User: What is the target, and where does the binder sit on it?

Model: The target is a DUF3806 domain-containing protein from Corynebacterium, possibly just one domain of it. The site combines a helix near its N-terminus, a short strand, a later helix and the surrounding loops, with both hydrophobic and charged side chains.

User: Here is the target sequence: MSEFDQNIALGRELFGDTLDSYERSAQSLLESWDQDFSDAALTELDQILLRAYGLESDYADKVLGALGLPVPEEAEYVTMLLGQALVATGQWEWALVWAPPKIPGEITFTYCLARADHEQLLFPGSWVKMAVFGTAPEEPLDAAPGLAWALGSARDYL

And here is the starting design, an 87-residue minibinder: QYYSPPDMQLDENGRMKYAGNPGYDAEQFHVMLEIAQKSVDRLKGESSDTIMAVMQLADAAYEEAKAAGDEDFDIDAAISEAIEEVQ

Structure prediction before any mutation:
């Protein structure tokens, strides 16, 4: 068994009920969304994220402060929505994997999308984080980059 | 402190590759994955909270040993000590 498979199996063994509940909630969000993921739809999600982080105005002045705050519920809902849209294509499934944390020594399992035919993971939470904050928070930003940019080639699955 | 999540794939030796997390080396990741697997195997039937508590203690013991330059870290002993502490 590869370390890739081992990591996914550990997450399933420890958190199988949690994963099943997460997917049910994500499916409910997807059904309620009842839209596509066009540029216009992604722009709506961008605005939801900016409101949730308090970044609708004065983004450049506020963004570093917002990065230090707890993740708002709306950011988790957008994460679940986007990931579930990929699950709905039939190629991806939710997993919890242990990944090196930002703070060494912490044990964290992170929601991701796994694919049975490739040893590949996608992290929808990072799309949302990048859409609001970019990839390098120490560098100045004038505006949020947005989900259309953050999704990159992953958008091809939607 | 902010980074993109890892792109987790396997190298030619069957070990996971990470990108975007320069604070972790491959050997440290492999030791901690072994701690996790052995903790789960030894604590079958226990709650996930109990197993996670044991893993956290054994991981902390590894970090202390690594910082001290101890090249003789014993994973099984660390897990046994962690189990005694939790239970």
């Amino acid at each position: 068994m590869s370390e890739f498979d081992q990591n996914i199996a550990l997450g399933r063994e420890l958190f199988g009920d949690t994963l099943d509940s997460y997917e049910r909630s994500a499916q409910s969000l997807l059904e309620s969304w009842d839209q596509d993921f066009s540029d216009a739809a992604l722009t709506e999600l961008d605005q939801i994220l900016l409101r949730a982080y308090g970044l609708e105005s004065d983004y450049a002045d506020k963004v570093l402060g917002a990065l230090g705050l707890p993740v708002p519920e709306e950011a988790e809902y957008v994460t679940m929505l986007l990931g579930q849209a990929l699950v709905a294509t039939g190629q991806w499934e939710w997993a919890l994997v242990w990944a090196p944390p930002k703070i060494p020594g912490e044990i964290t399992f992170t929601y991701c999308l796994a694919r049975a035919d490739h040893e590949q993971l996608l992290f929808p939470g990072s799309w949302v984080k990048m859409a609001v904050f970019g990839t390098a928070p120490e560098e100045p930003l004038d505006a949020a980059p947005g989900l259309a940019w953050a999704l990159g080639s992953a958008r091809d699955y939607l | 402190q902010y980074y993109s999540p890892p792109d987790m794939q396997l190298d030619e030796n069957g070990r996971m590759k990470y990108a975007g997390n320069p604070g972790y080396d491959a050997e440290q990741f492999h030791v901690m994955l072994e701690i996790a697997q052995k903790s789960v195997d030894r604590l079958k039937g226990e709650s996930s909270d109990t197993i996670m508590a044991v893993m956290q203690l054994a991981d902390a013991a590894y970090e202390e040993a690594k910082a001290a330059g101890d090249e003789d870290f014993d994973i099984d002993a660390a897990i046994s000590e962690a189990i005694e502490e939790v239970q």

How should I read the comparisons?

Model: All structures and binding effects here are computed estimates that only experiments could confirm. Each round alters the best design so far and is compared with it.

User: Binder Met8, in the first strand, rests against target Val97 and Leu121. After Met8Leu, does predicted binding go down?

Model: No, it stays level, so Met8 remains. Leucine makes no lasting target contact and the binder shifts, which suggests that this design can do without those side-chain contacts.

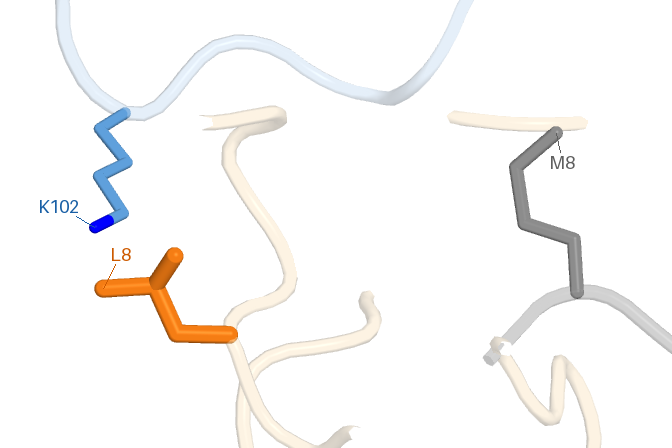
Met8Leu near target Lys102, with the old binder laid onto the new pose; in close-ups the old side chain is gray, the new one orange and target residues blue. In every panel, a dashed line is a polar contact in that particular model; the discussion ignores those that don't recur across predictions.

User: Binder Ala77, in the third helix, has no stable contact with the target. Does Ala77Glu leave predicted binding unchanged?

Model: Yes, essentially, and it is not kept. The pose shifts and binder Met55 meets target Phe109, but glutamate itself stays clear of the target, probably too far away for its charge to matter.

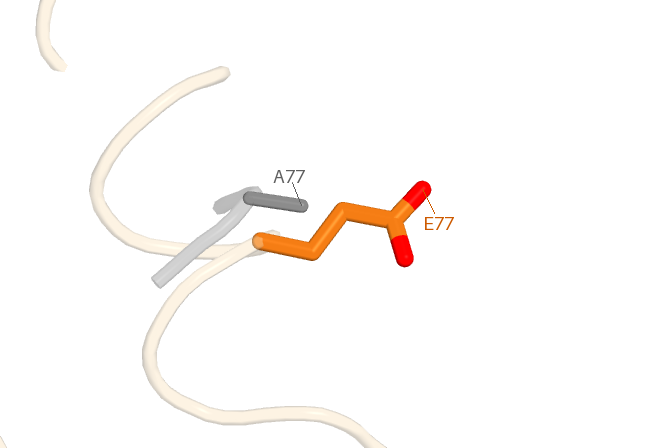
Ala77Glu, with no target residue close enough to draw.

User: Binder Gln1, in the opening loop, grazes target Glu138, while Ala36 in the binder's first helix lies against target Leu10. Are Gln1Ser and Ala36Gly together predicted to strengthen or weaken binding?

Model: They are predicted to strengthen it greatly, and both carry forward. Ser1 has no lasting contact, and Gly36 only brushes target Leu10 and Trp98. Elsewhere, binder Tyr3 gains target Pro137, binder Phe29 gains target Pro100, and binder Met55 trades target Ile107 for Trp98. Removing a methyl group may let the helix settle differently, but this round cannot separate the two changes.

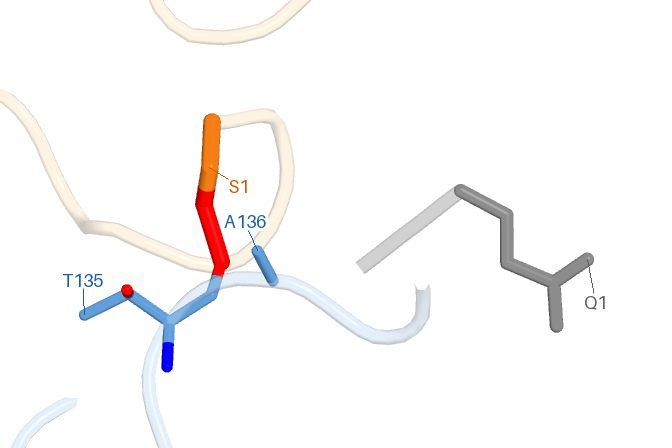
Gln1Ser near target Thr135 and Ala136, with the old binder laid onto the new pose.

User: Binder Met16, in the second strand, touches target Glu3 and Phe4, and its backbone hydrogen-bonds to Glu3. After Met16Leu, does predicted binding fall?

Model: No, it holds level, and Met16 stays. Leucine keeps Phe4 but loses Glu3. New contacts elsewhere, including binder Gln9 with target Gln120 and binder Phe29 with target Glu3, may compensate.

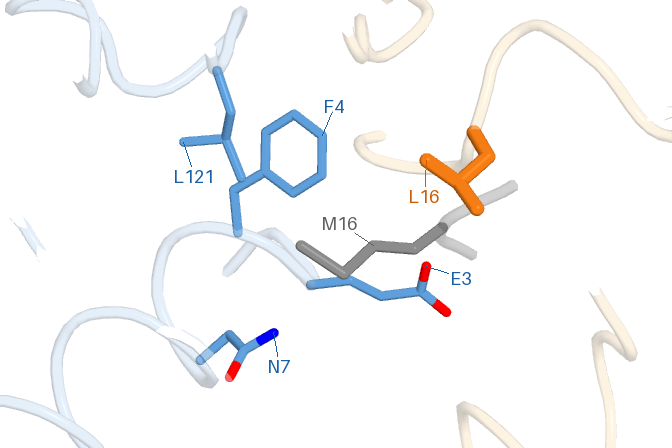
Met16Leu with target Glu3, Phe4, Asn7 and Leu121.

User: Binder Asp7, in the first strand, hydrogen-bonds to target Gln120, and binder Met32, in the first helix, leans on target Trp98. Do Asp7Tyr and Met32Val leave binding unchanged?

Model: No, predicted binding drops sharply, and neither is kept. The variant cannot be placed reliably on the target, so its contacts are unknown. Bulky tyrosine could disrupt the hydrogen bond, and short, branched valine could fall short of Trp98; either or both may be responsible.

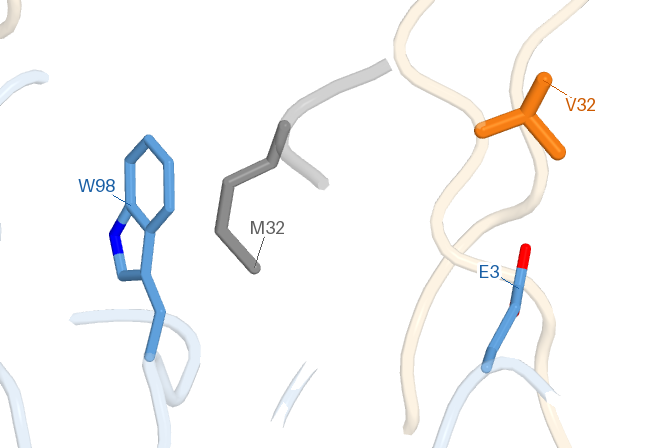
Met32Val near target Glu3 and Trp98, with the variant laid onto the earlier design's pose.

User: Binder Leu33, in the first helix, sits against target Glu3 and Asn7. Is Leu33Trp predicted to strengthen or weaken binding?

Model: It is predicted to weaken it greatly, so Leu33 stays. Tryptophan touches the same residues, but binder Tyr3 loses target Thr135 and Pro137, while the backbone of binder Pro5 gains a hydrogen bond to target Ser126. The large ring may fit poorly against the target helix and disturb packing farther away.

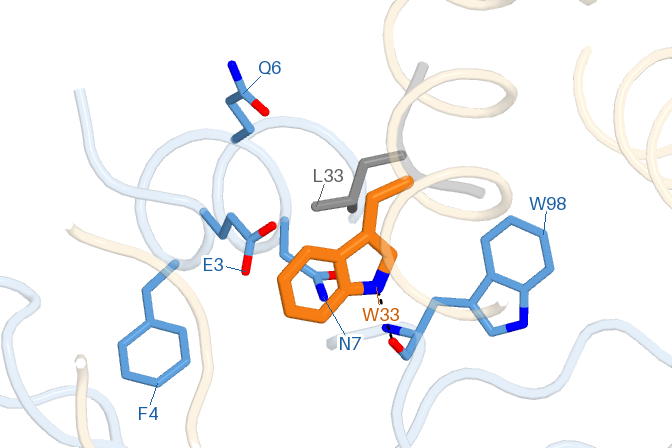
Leu33Trp with target Glu3, Phe4, Gln6, Asn7 and Trp98.

User: Binder Ser48, in the second helix, touches target Leu14. After Ser48Thr, does predicted binding go down?

Model: No, it goes up, making this the best design so far. Threonine contacts target Leu14 and Phe15 and hydrogen-bonds to the Leu14 backbone. It plausibly suits this spot by offering a methyl group to the hydrophobic side chains and a hydroxyl to the backbone. Binder Gln28 and Met55 also gain target Lys102 and Ile107, respectively, though binder His30 loses its hydrogen bond to target Glu3.

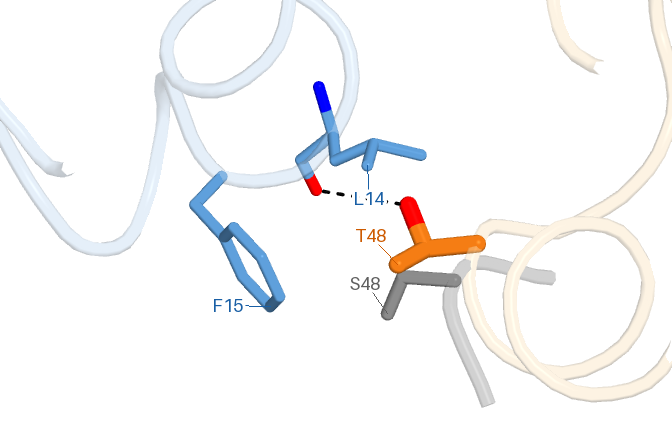
Ser48Thr with target Leu14 and Phe15.

User: Binder Phe29, in the first helix, lies on target Ala99 and Pro100. Does Phe29Thr leave predicted binding unchanged?

Model: Yes, about unchanged, and Phe29 is retained. Threonine touches target Trp98 instead. Binder Met32 and Asp59 gain target Ile107, while Met32 loses target Lys102 and binder Met55 loses Trp98. This repacking may offset the missing ring.

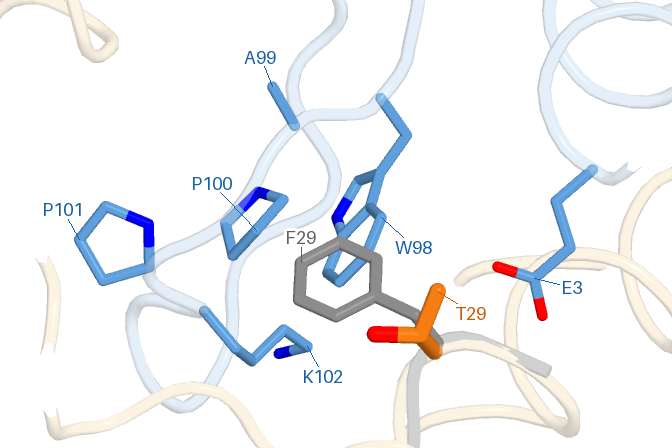
Phe29Thr with target Glu3 and the loop from Trp98 to Lys102.

User: Binder Arg15, in the second strand, contacts target Glu3. Is Arg15Lys predicted to strengthen or weaken binding?

Model: Neither; predicted binding stays about the same, and Arg15 remains. Lysine preserves the positive charge but makes no persistent contact, so arginine's packing there probably adds little.

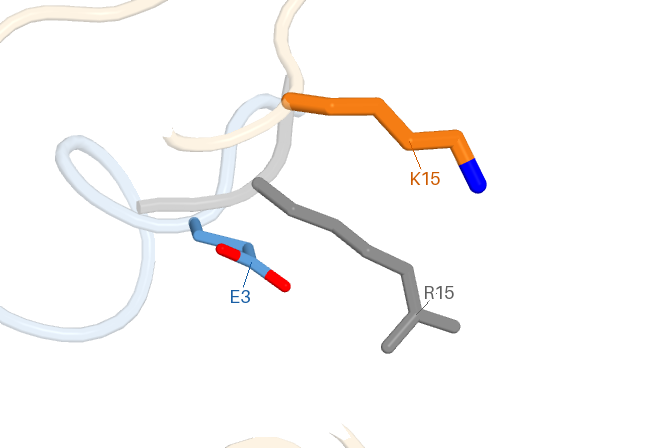
Arg15Lys with target Glu3.

User: Binder Thr48 touches target Leu14 and Phe15 and hydrogen-bonds to the Leu14 backbone. After Thr48Leu, does predicted binding go down?

Model: Yes, it goes down, so Thr48 stays. Leucine reaches both residues but has no hydroxyl for the hydrogen bond. The backbone bond between binder Met8 and target Leu121 disappears too. Hydrophobic bulk alone seems a poor substitute for threonine's compact, partly polar side chain.

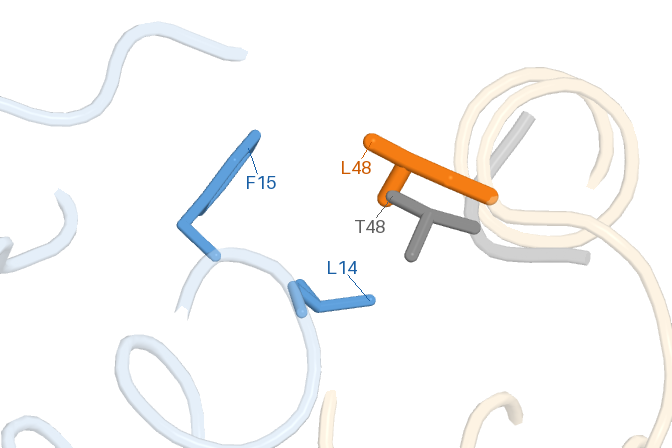
Thr48Leu with target Leu14 and Phe15.

User: Binder Ser1 just brushes target Thr135, and binder Phe29 rests on target Ala99 and Pro100. Do Ser1Gln and Phe29Thr leave predicted binding unchanged?

Model: Yes, roughly, and neither is adopted. Gln1 has no stable contact, and Thr29 only grazes target Glu3. Since Phe29Thr alone is also neutral, restoring glutamine appears to cost little. That points indirectly to Ala36Gly as the main source of the earlier large gain.

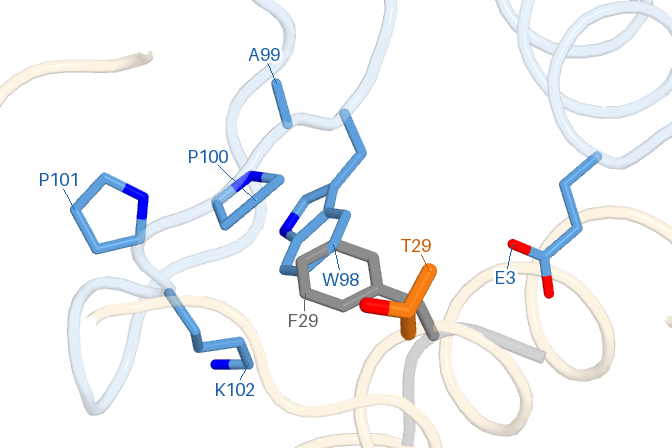
Phe29Thr beside target Glu3, Trp98, Ala99, Pro100, Pro101 and Lys102.

User: Binder Gln28, in the first helix, contacts target Lys102, while its neighbor Phe29 covers target Ala99 and Pro100. Are Gln28Asp and Phe29Val predicted to strengthen or weaken binding?

Model: They are predicted to weaken it severely, and both are dropped. No trustworthy pose emerges, so contacts cannot explain the loss. Aspartate might be expected to attract lysine, but it is shorter than glutamine, and neither it nor valine favors a helix. Position 29 tolerates threonine, which is shaped like valine, so Asp28 or the combination is suspect, though unproven.

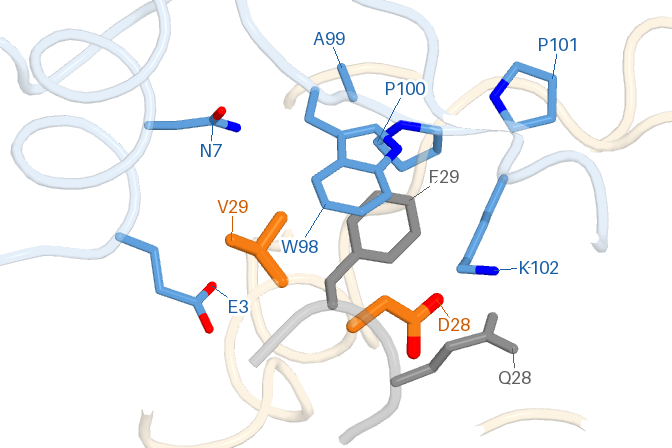
Gln28Asp and Phe29Val near target Glu3, Asn7 and Trp98 to Lys102, with the variant laid onto the earlier design's pose.

User: Binder Met8 now nestles against target Phe4 and Phe123 and shares a backbone hydrogen bond with target Leu121. After Met8Tyr, does predicted binding fall?

Model: No, it stays level, and Met8 is kept. Tyrosine holds only Phe123 as the pose shifts. Binder Asp7, Leu10 and Gln28 lose interactions with target Gln120, Phe4 and Lys102, respectively, while binder His30 regains its hydrogen bond to target Glu3. The contacts do not readily explain why these losses cost so little.

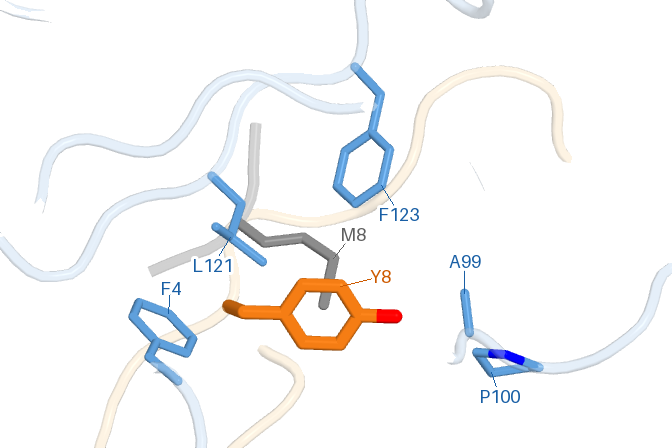
Met8Tyr with target Phe4, Ala99, Pro100, Leu121 and Phe123.

User: Binder Gln56, in the second helix, lies against target Ile107. Does Gln56Val leave predicted binding unchanged?

Model: Yes, about unchanged, so Gln56 stays. Valine touches the same isoleucine, suggesting that this contact needs some carbon surface more than it needs glutamine's amide.

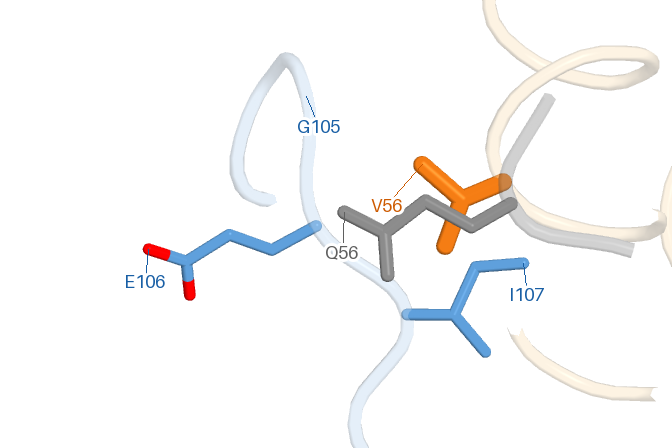
Gln56Val with target Gly105, Glu106 and Ile107.

User: Binder Tyr18, in a loop, rests on target Pro100. Is Tyr18Phe predicted to strengthen or weaken binding?

Model: Neither; predicted binding is much the same, and Tyr18 remains. Phenylalanine keeps the contact. Aromatic rings pair well with proline, and the hydroxyl appears dispensable here.

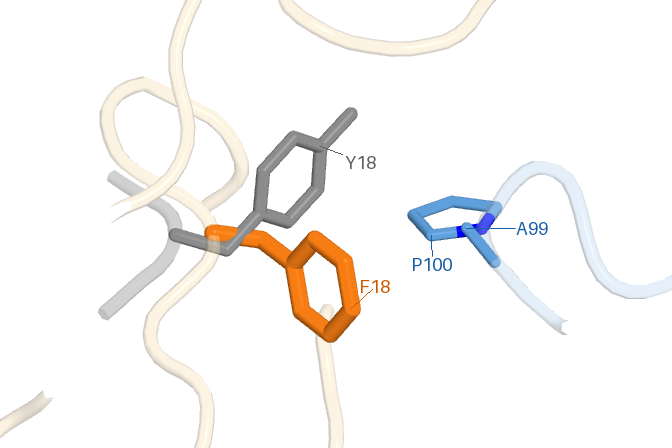
Tyr18Phe with target Ala99 and Pro100.

User: Binder Asp7 touches target Gln120 and Leu122, hydrogen-bonding to the former. Binder Met52, in the second helix, contacts target Phe15, Ile107 and Phe109. After Asp7Leu and Met52Ala, does predicted binding go down?

Model: Yes, it goes down, and neither is kept. Leu7 retains both neighbors without the hydrogen bond, and Ala52 scarcely reaches Ile107. Binder Leu10 gains target Ser2, and binder His30 bonds to target Glu3. The lost polar bond, the uncovered hydrophobic patch or both could account for the decline.

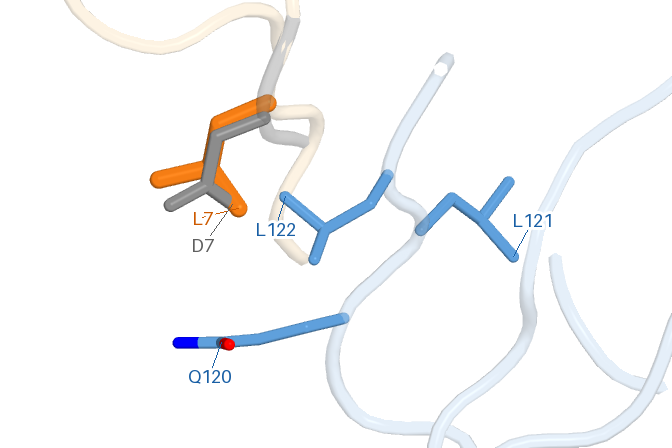
Asp7Leu with target Gln120, Leu121 and Leu122.

User: Which design comes out best overall?

Model: The one carrying Gln1Ser, Ala36Gly and Ser48Thr. Its predicted binding is far better than the starting design's, and its interface is modelled with confidence.

Its sequence is: SYYSPPDMQLDENGRMKYAGNPGYDAEQFHVMLEIGQKSVDRLKGESTDTIMAVMQLADAAYEEAKAAGDEDFDIDAAISEAIEEVQ

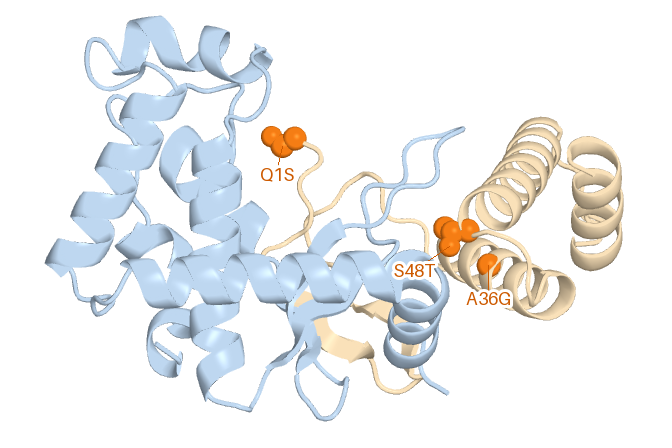
The whole final complex, with the target pale blue, the binder pale orange and side chains that differ from the start as orange spheres.

User: What does this target want from a binder?

Model: The predictions favor hydrophobic packing bordered by polar bonds. Binder Ile51, Met52 and Met55 together cover target Leu14, Phe15, Trp98, Ile107 and Phe109. Beside them, threonine at binder position 48 does better than serine or leucine, apparently by combining packing with a hydrogen bond. In the binder's first helix, the predictions favor leucine over tryptophan at 33 and probably glycine at 36.

Around this core, binder Pro6, Met8 and Gly14 form backbone hydrogen bonds with target Phe123, Leu121 and Glu3, respectively. Binder Asp59 and Glu63 form salt bridges with target Lys102, though no round tests them. Binder positions 8, 15, 16, 18, 29, 56 and 77 accept the single changes tried, without predicted gain.

The predictions argue against a bulky ring at binder position 33 and leucine at 48. They also favor keeping binder Asp7 for its hydrogen bond, Gln28 beside target Lys102, and long hydrophobic side chains at binder positions 32 and 52, although the evidence for those four comes only from paired changes.